# Swapping side chains on a minibinder against Maturase K

The target was Maturase K from Rotaria sp. Silwood2, possibly a single domain of it: MSFISKLAFERYYTHIIIPNQHRIKSFYSSNLFVIDLIFTSSSIVSKFHRLETLILKNLESKYLGKILKYLTLLPHLFSLTIALVDCKSNKTTLYRQTFSLPVLKYCKLSYEECAEPESLLLIINKYITIEHMAIKNSFEFYELDALLTYVPQLRRFCGVIH

The starting design was an 81-residue minibinder: MSEEVPLDEGLIVRVRRRRTRRGRVVYSIRLVEDRPPSNYVVVFYPDDNDPLARAWILVDDRIYELRFRIRGRPYWARLLE

Here is the predicted structure of the unmutated complex.
């Protein structure tokens, strides 16, 4: 069984992350405790001035809204990958928050819908910069058509249509 | 181009190196995993004052430092105490 103790992470945070946080360009975490500590605090997130790529796996959907809100503070975040471990009931909110990220160009989202999924309703009046999108979820054709209306810069899409 | 760099206890880091259309070299660094979920953290930055790029990997309460040339292959990893 693999885990990360508080003591080991405190060494890593203090000796690796903090001294280099203004220079870090890529951050990967599959540990929810680490994600919760770093990416659910606006004061901590905002210090990653140069972060370009963020990969968060094993994430619970209840943290997602706050994390995406704070990611809007990152001026250079152009690549985001999120993999949830639980179902997602409100995908409209997920896409709305993701599309509000200011410079995002690559987006990969992996989630499963709950037993009673909501229809996708996008009302977006903003210019969307995403050029590449990969979604590991099934779409009805009308949902995909609605989604593609809001991403005019899209050059590549990967997904499943039913 | 990908290379595998062994850590101790059977852990392996896979480093991929790609060149973009504009000639930039991009590194992708992952653990080679057979069992989900994997519980680790990786941070990466190039070192502007050093020909080497650096990554630090926290896994199983161990911290490894990986160094590789920005335009070359990774050449060592060490356990940080």
């Amino acid at each position: 069984m693999s885990f990360i103790s508080k003591l080991a992470f405190e060494r890593y945070y203090t000796h690796i992350i903090i001294p280099n946080q203004h220079r870090i360009k890529s951050f990967y975490s599959s540990n929810l405790f680490v994600i919760d500590l770093i990416f659910t605090s606006s004061s901590i997130v905002s210090k990653f001035h140069r972060l370009e790529t963020l990969i968060l796996k094993n994430l619970e959907s209840k943290y997602l809204g706050k994390i995406l809100k704070y990611l809007t503070l990152l001026p250079h975040l152009f690549s985001l990958t999120i993999a949830l471990v639980d179902c997602k009931s409100n995908k409209t909110t997920l896409y709305r928050q993701t599309f509000s990220l200011p410079v995002l160009k690559y987006c990969k989202l992996s989630y499963e819908e709950c037993a009673e999924p909501e229809s996708l309703l996008l009302i977006i009046n903003k210019y969307i910069t995403i050029e590449h999108m990969a979604i590991k979820n099934s779409f009805e054709f009308y949902e995909l058509d609605a989604l593609l209306t809001y991403v005019p810069q899209l050059r590549r899409f990967c997904g499943v249509i039913h | 181009m990908s290379e595998e760099v062994p850590l101790d206890e059977g852990l392996i880091v896979r480093v991929r190196r790609r060149r973009t259309r504009r000639g930039r070299v991009v590194y992708s660094i992952r653990l080679v995993e057979d069992r989900p979920p994997s519980n680790y953290v990786v941070v990466f930055y190039p070192d502007d004052n050093d020909p080497l790029a650096r990554a630090w990997i926290l896994v199983d309460d161990r911290i490894y430092e990986l160094r590789f040339r920005i335009r070359g292959r990774p050449y060592w990893a060490r356990l940080l105490e």

Nothing here was made or assayed, so all structures and binding effects are predictions.

At the site, the binder's fourth strand paired with the target strand spanning K25 to Y28. Binder W56, L58 and I63 gathered around Y12 on a neighbouring target helix, while binder D61 met target S5. Each round altered the template, meaning the best design so far.

## Round 1: D47N

Binder D47, in a loop, formed a salt bridge with target R23. Our model suggested that D47N did not affect recognition of the target, and the template stayed. The neutral N47 held no steady contact, so the bridge was probably dispensable.

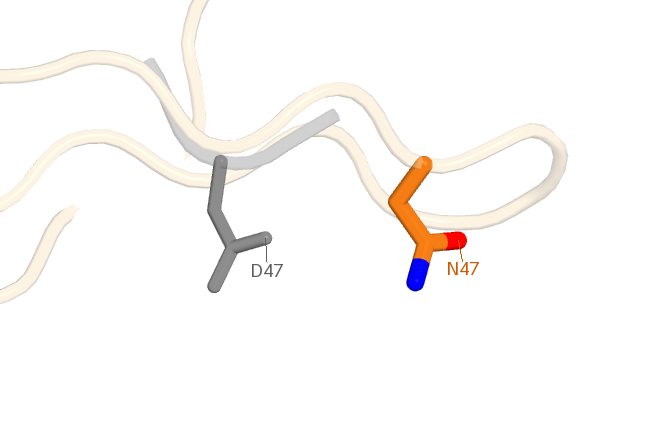
D47N with the old binder laid onto the new pose and no target residue near enough to draw; close-ups show old side chains in gray, new ones in orange and target residues in blue. These views use one predicted model apiece and draw its polar contacts as dashes; only those that persist from model to model count as bonds in the text.

## Round 2: D47E+E81D

These swaps lengthened the acid paired with target R23 and shortened binder E81, which had a backbone hydrogen bond with target R11. The pair was annotated as affinity-neutral in prediction and was not kept. E47 found no lasting partner and D81 only grazed R11, suggesting that both original contacts were peripheral.

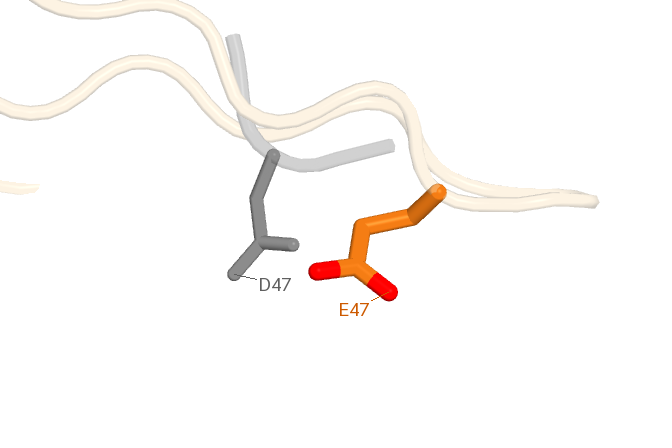
D47E, with the old binder laid onto the new pose and no target residue within drawing range.

## Round 3: P46L+L58V

Binder P46 rested against target K25, and L58 lay among target I4, A8, F9 and Y12. As far as predicted binding went, P46L+L58V was detrimental and was discarded. L46 hardly reached the target, and V58 retained only Y12. Valine may be too short to span this hydrophobic patch, though the proline swap could share the blame.

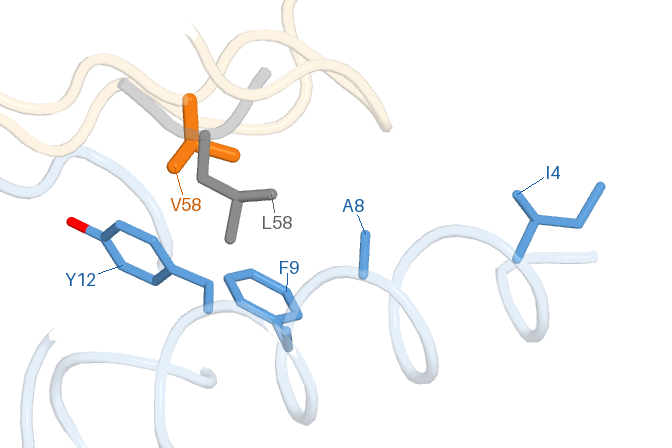
L58V beside target I4, A8, F9 and Y12.

## Round 4: V43K+D61N

Binder V43 sat against target I24 and F27, while D61 hydrogen-bonded to target S5 and touched A8. In terms of predicted binding, V43K+D61N made the binder far inferior to the template, which remained in place. The variant could not be placed on the target with confidence. Burying a lysine among nonpolar residues would be costly, and asparagine might hold S5 less well, but these effects were not separated.

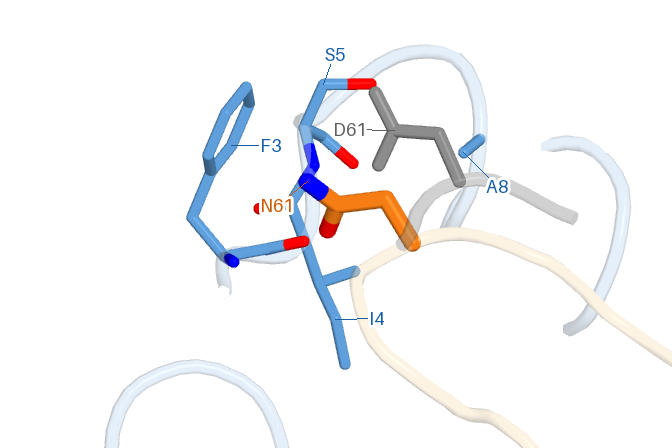
D61N, with the variant laid onto the earlier pose, near target F3, I4, S5 and A8.

## Round 5: V43L+D48T

Binder V43, next to target I24 and F27, grew to leucine, and D48, which only brushed target R23, became threonine. Our model suggested that recognition was essentially unchanged, so neither swap was kept. L43 additionally packed against target Y12 and I17, while T48 made no steady contact. Binder Y45 lost its packing with target N20 and I24, perhaps offsetting the gain.

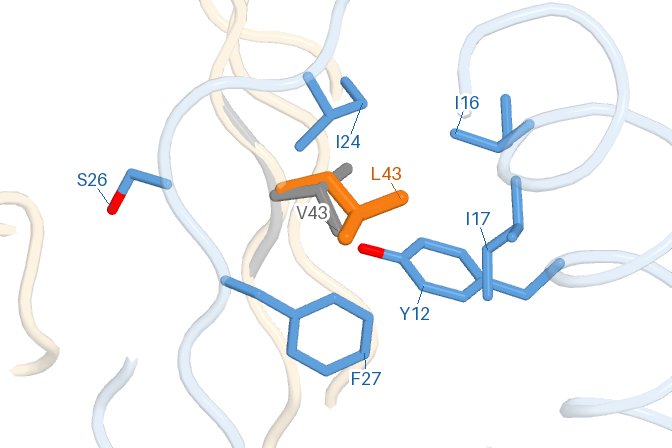
V43L among target Y12, I16, I17, I24, S26 and F27.

## Round 6: V26L+R30E

On the binder's third strand, V26 had no steady target contact, and R30 leaned on target Y28 close to the similarly charged K57. The computed annotation was affinity-enhancing, and this variant became the template.

L26 reached target E52 and F78. E30 kept Y28, added target I55 and formed a salt bridge with K57. Binder R18 also met target Y106. Extra packing and relief of charge repulsion were both plausible causes, and this round could not divide the credit.

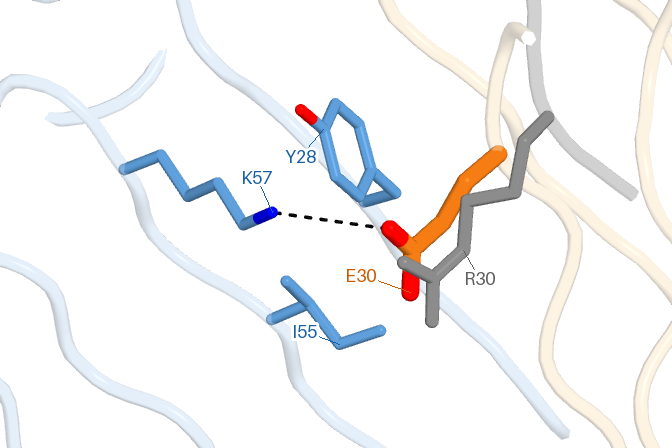
R30E beside target Y28, I55 and K57.

## Round 7: Y45V

Binder Y45, on the pairing strand, lay against target N20, R23 and I24. For predicted binding, Y45V was beneficial and was carried forward. V45 touched the same residues, so its contacts did not explain the gain, although binder D48 acquired a salt bridge with target R50. A compact, beta-branched side chain suits a strand and may have let the two surfaces settle together better.

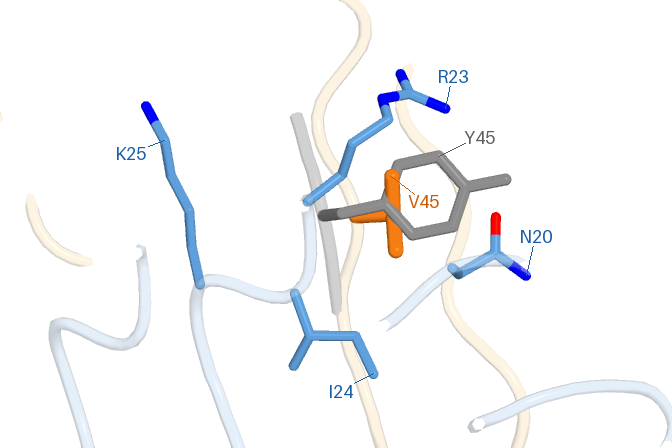
Y45V beside target N20, R23, I24 and K25.

## Round 8: F44T+W56F

Binder F44 paired through its backbone with target K25 and S26 and packed against S26, while W56 covered target Y12, I16 and N20. The swaps left the binder's expected affinity on par with the template, which was retained. T44 preserved the pairing and added hydrogen bonding to S26, and F56 kept Y12 and I16 but lost N20. Position 44 apparently worked mainly through its backbone.

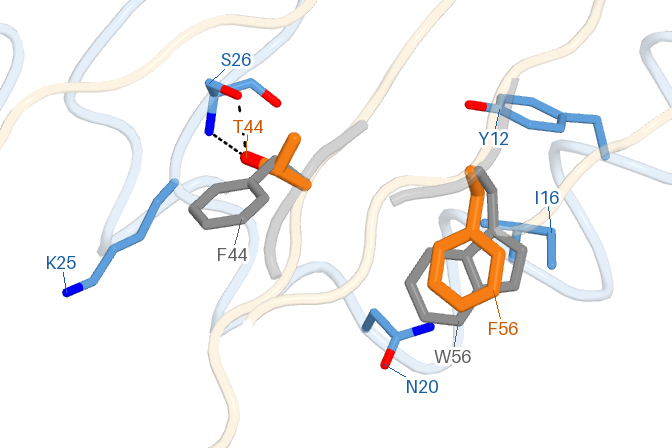
F44T+W56F with target Y12, I16, N20, K25 and S26.

## Round 9: V42P+E81R

Binder V42 paired with and packed against target Y28, and E81 had its backbone hydrogen bond with target R11. Our model suggested that V42P+E81R severely hindered recognition, and it was dropped.

P42 still contacted Y28, but R81 scarcely touched R11, and binder E30 lost its packing with target Y28 and I55. Proline lacks an amide hydrogen and may have strained the strand. Placing arginine near another arginine could also have hurt.

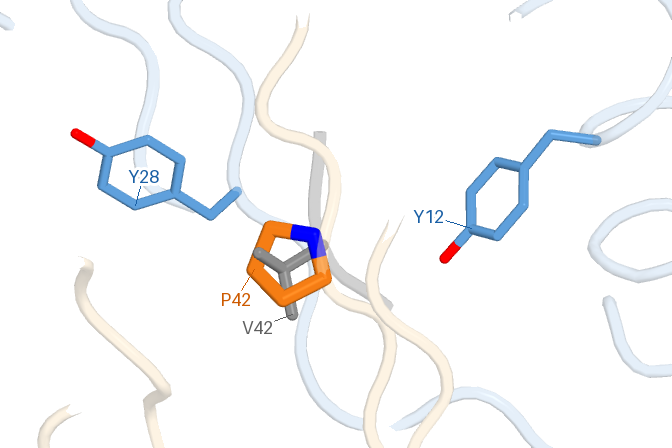
V42P with target Y12 and Y28.

## Round 10: D60S+D61E

In a binder loop, D60 skimmed target M1 and S2, while D61 bonded to both the backbone and side chain of target S5. The pair was annotated as strongly affinity-reducing in prediction and was set aside. No reliable pose emerged. Glutamate preserved the charge but may have overshot the geometry that suited aspartate, although D60S could have been responsible instead.

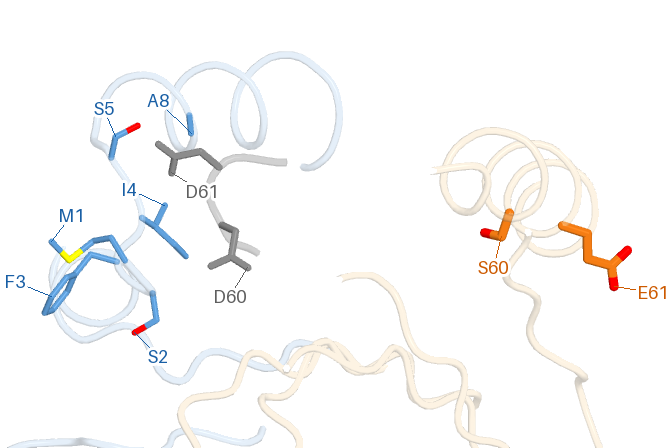
D60S+D61E, with the variant laid onto the earlier pose, near target M1, S2, F3, I4, S5 and A8.

## Round 11: L58M+D60S

Binder L58 filled the patch of target I4, A8, F9 and Y12, and D60 lay at the interface's rim. As far as modelled binding went, L58M+D60S was highly detrimental, leaving the template unchanged.

M58 kept the same partners and S60 remained marginal, so these contacts offered little explanation. Methionine's flexibility may have carried a cost. Alternatively, D60 may help shape its loop, since both variants containing D60S fared very poorly.

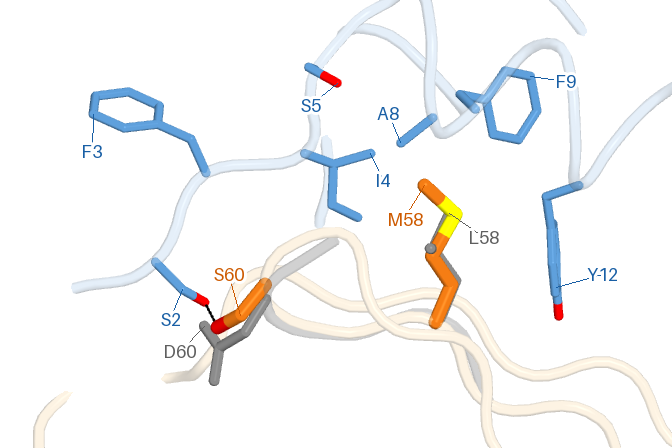
L58M+D60S with target S2, F3, I4, S5, A8, F9 and Y12.

## Round 12: V45L

Binder V45 nestled against target N20, R23 and I24. In terms of expected binding, V45L made the binder inferior to the template, so valine stayed. L45 touched the same residues and binder D47 formed its bridge to R23, but binder W56 lost target N20. Since valine outperformed both tyrosine and leucine, this spot seemed to prefer a small, beta-branched residue.

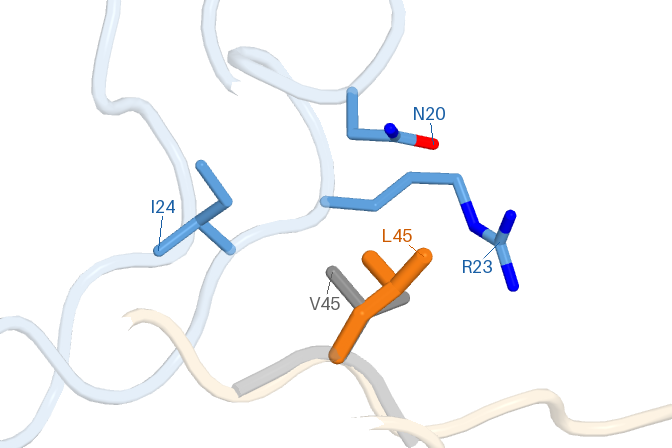
V45L beside target N20, R23 and I24.

## Round 13: E30S

Binder E30 packed against target Y28 and I55 and formed a salt bridge with K57. Our model suggested that E30S made little difference to recognition, and the template kept glutamate. S30 touched only Y28, so the bridge appeared to be worth little. The gain in round 6 more likely came from removing arginine, adding L26, or both.

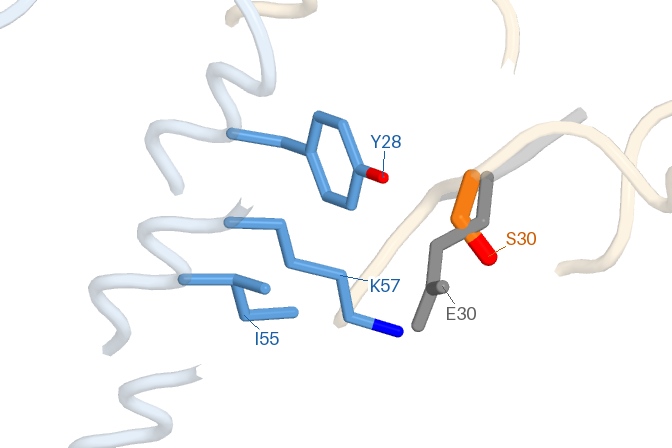
E30S beside target Y28, I55 and K57.

## Round 14: L26I+L58G

Binder L26 contacted target E52 and F78, while L58 occupied the patch around target Y12. The computed annotation was strongly affinity-reducing, and the variant was rejected. I26 merely brushed target T53, and G58 barely reached Y12. Glycine probably emptied the patch and may have loosened its own strand, but packing was lost at both positions, so neither swap could be singled out.

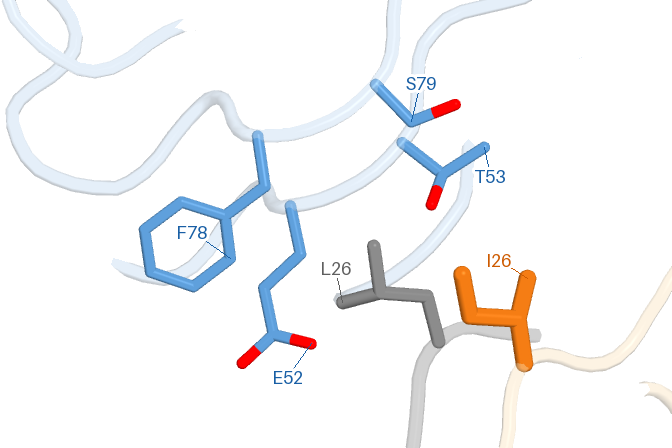
L26I near target E52, T53, F78 and S79.

## Round 15: V43A+F44S

Binder V43 packed against target Y12, I24 and F27, and F44 lay over target S26. For predicted binding, V43A+F44S was beneficial, and it became the template.

A43 kept I24, F27 and the backbone hydrogen bond with Y12, while S44 kept the strand pairing. Both shed some packing, so their contacts did not account for the improvement. Smaller side chains may have eased the fit between the strands, and binder R24 no longer sat near the like-charged target K25. Neither swap was tried alone.

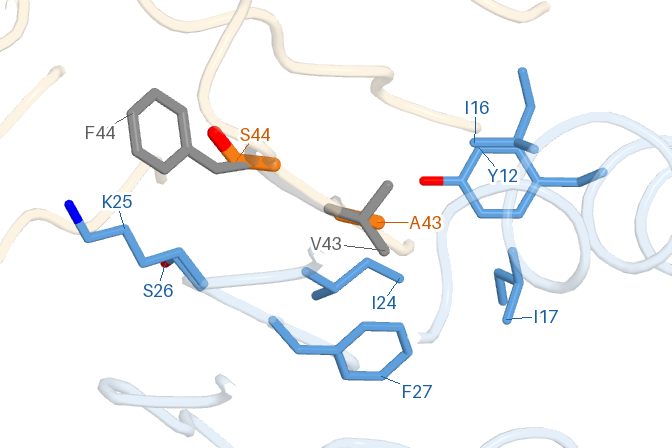
V43A+F44S with target Y12, I16, I17, I24, K25, S26 and F27.

## The resulting design

The best design carried V26L+R30E+V43A+F44S+Y45V: MSEEVPLDEGLIVRVRRRRTRRGRVLYSIELVEDRPPSNYVVASVPDDNDPLARAWILVDDRIYELRFRIRGRPYWARLLE

It was predicted to bind far better than the starting design, with a confidently modelled interface.

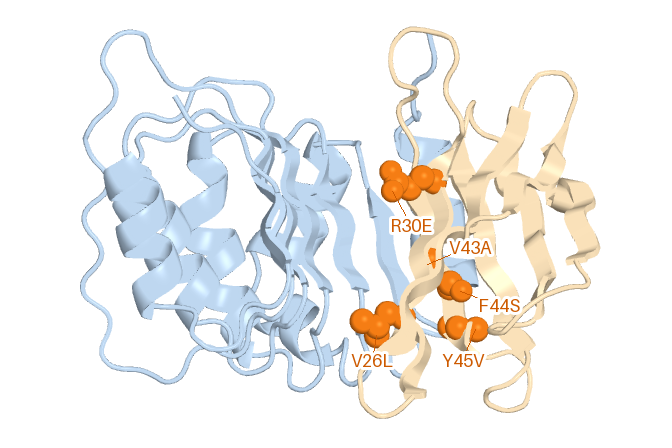
The final complex, with the target in pale blue, the binder in pale orange and side chains that differ from the start as orange spheres.

## What this target wants from a binder

The predictions favored intact backbone pairing between binder positions 40 to 44 and the target stretch from K25 to S30. Compact side chains suited the binder's pairing strand: alanine at 43 together with serine at 44, and valine at 45. Variants with proline at 42 or lysine at 43 did very poorly, though each carried a second swap.

Around target Y12, the models favored an aromatic residue at binder position 56 and leucine at 58. Every variant that replaced L58, D60 or D61 lost ground, always in paired swaps, so these residues are best preserved, especially the D61 contact with target S5.

On the other flank, the predictions favored leucine at binder position 26, reaching target F78, combined with glutamate or serine in place of arginine at 30, near target K57. The salt bridges from binder positions 30 and 47 appeared optional. Overall, fit and strand pairing seemed to matter more than added bulk or extra charge pairs.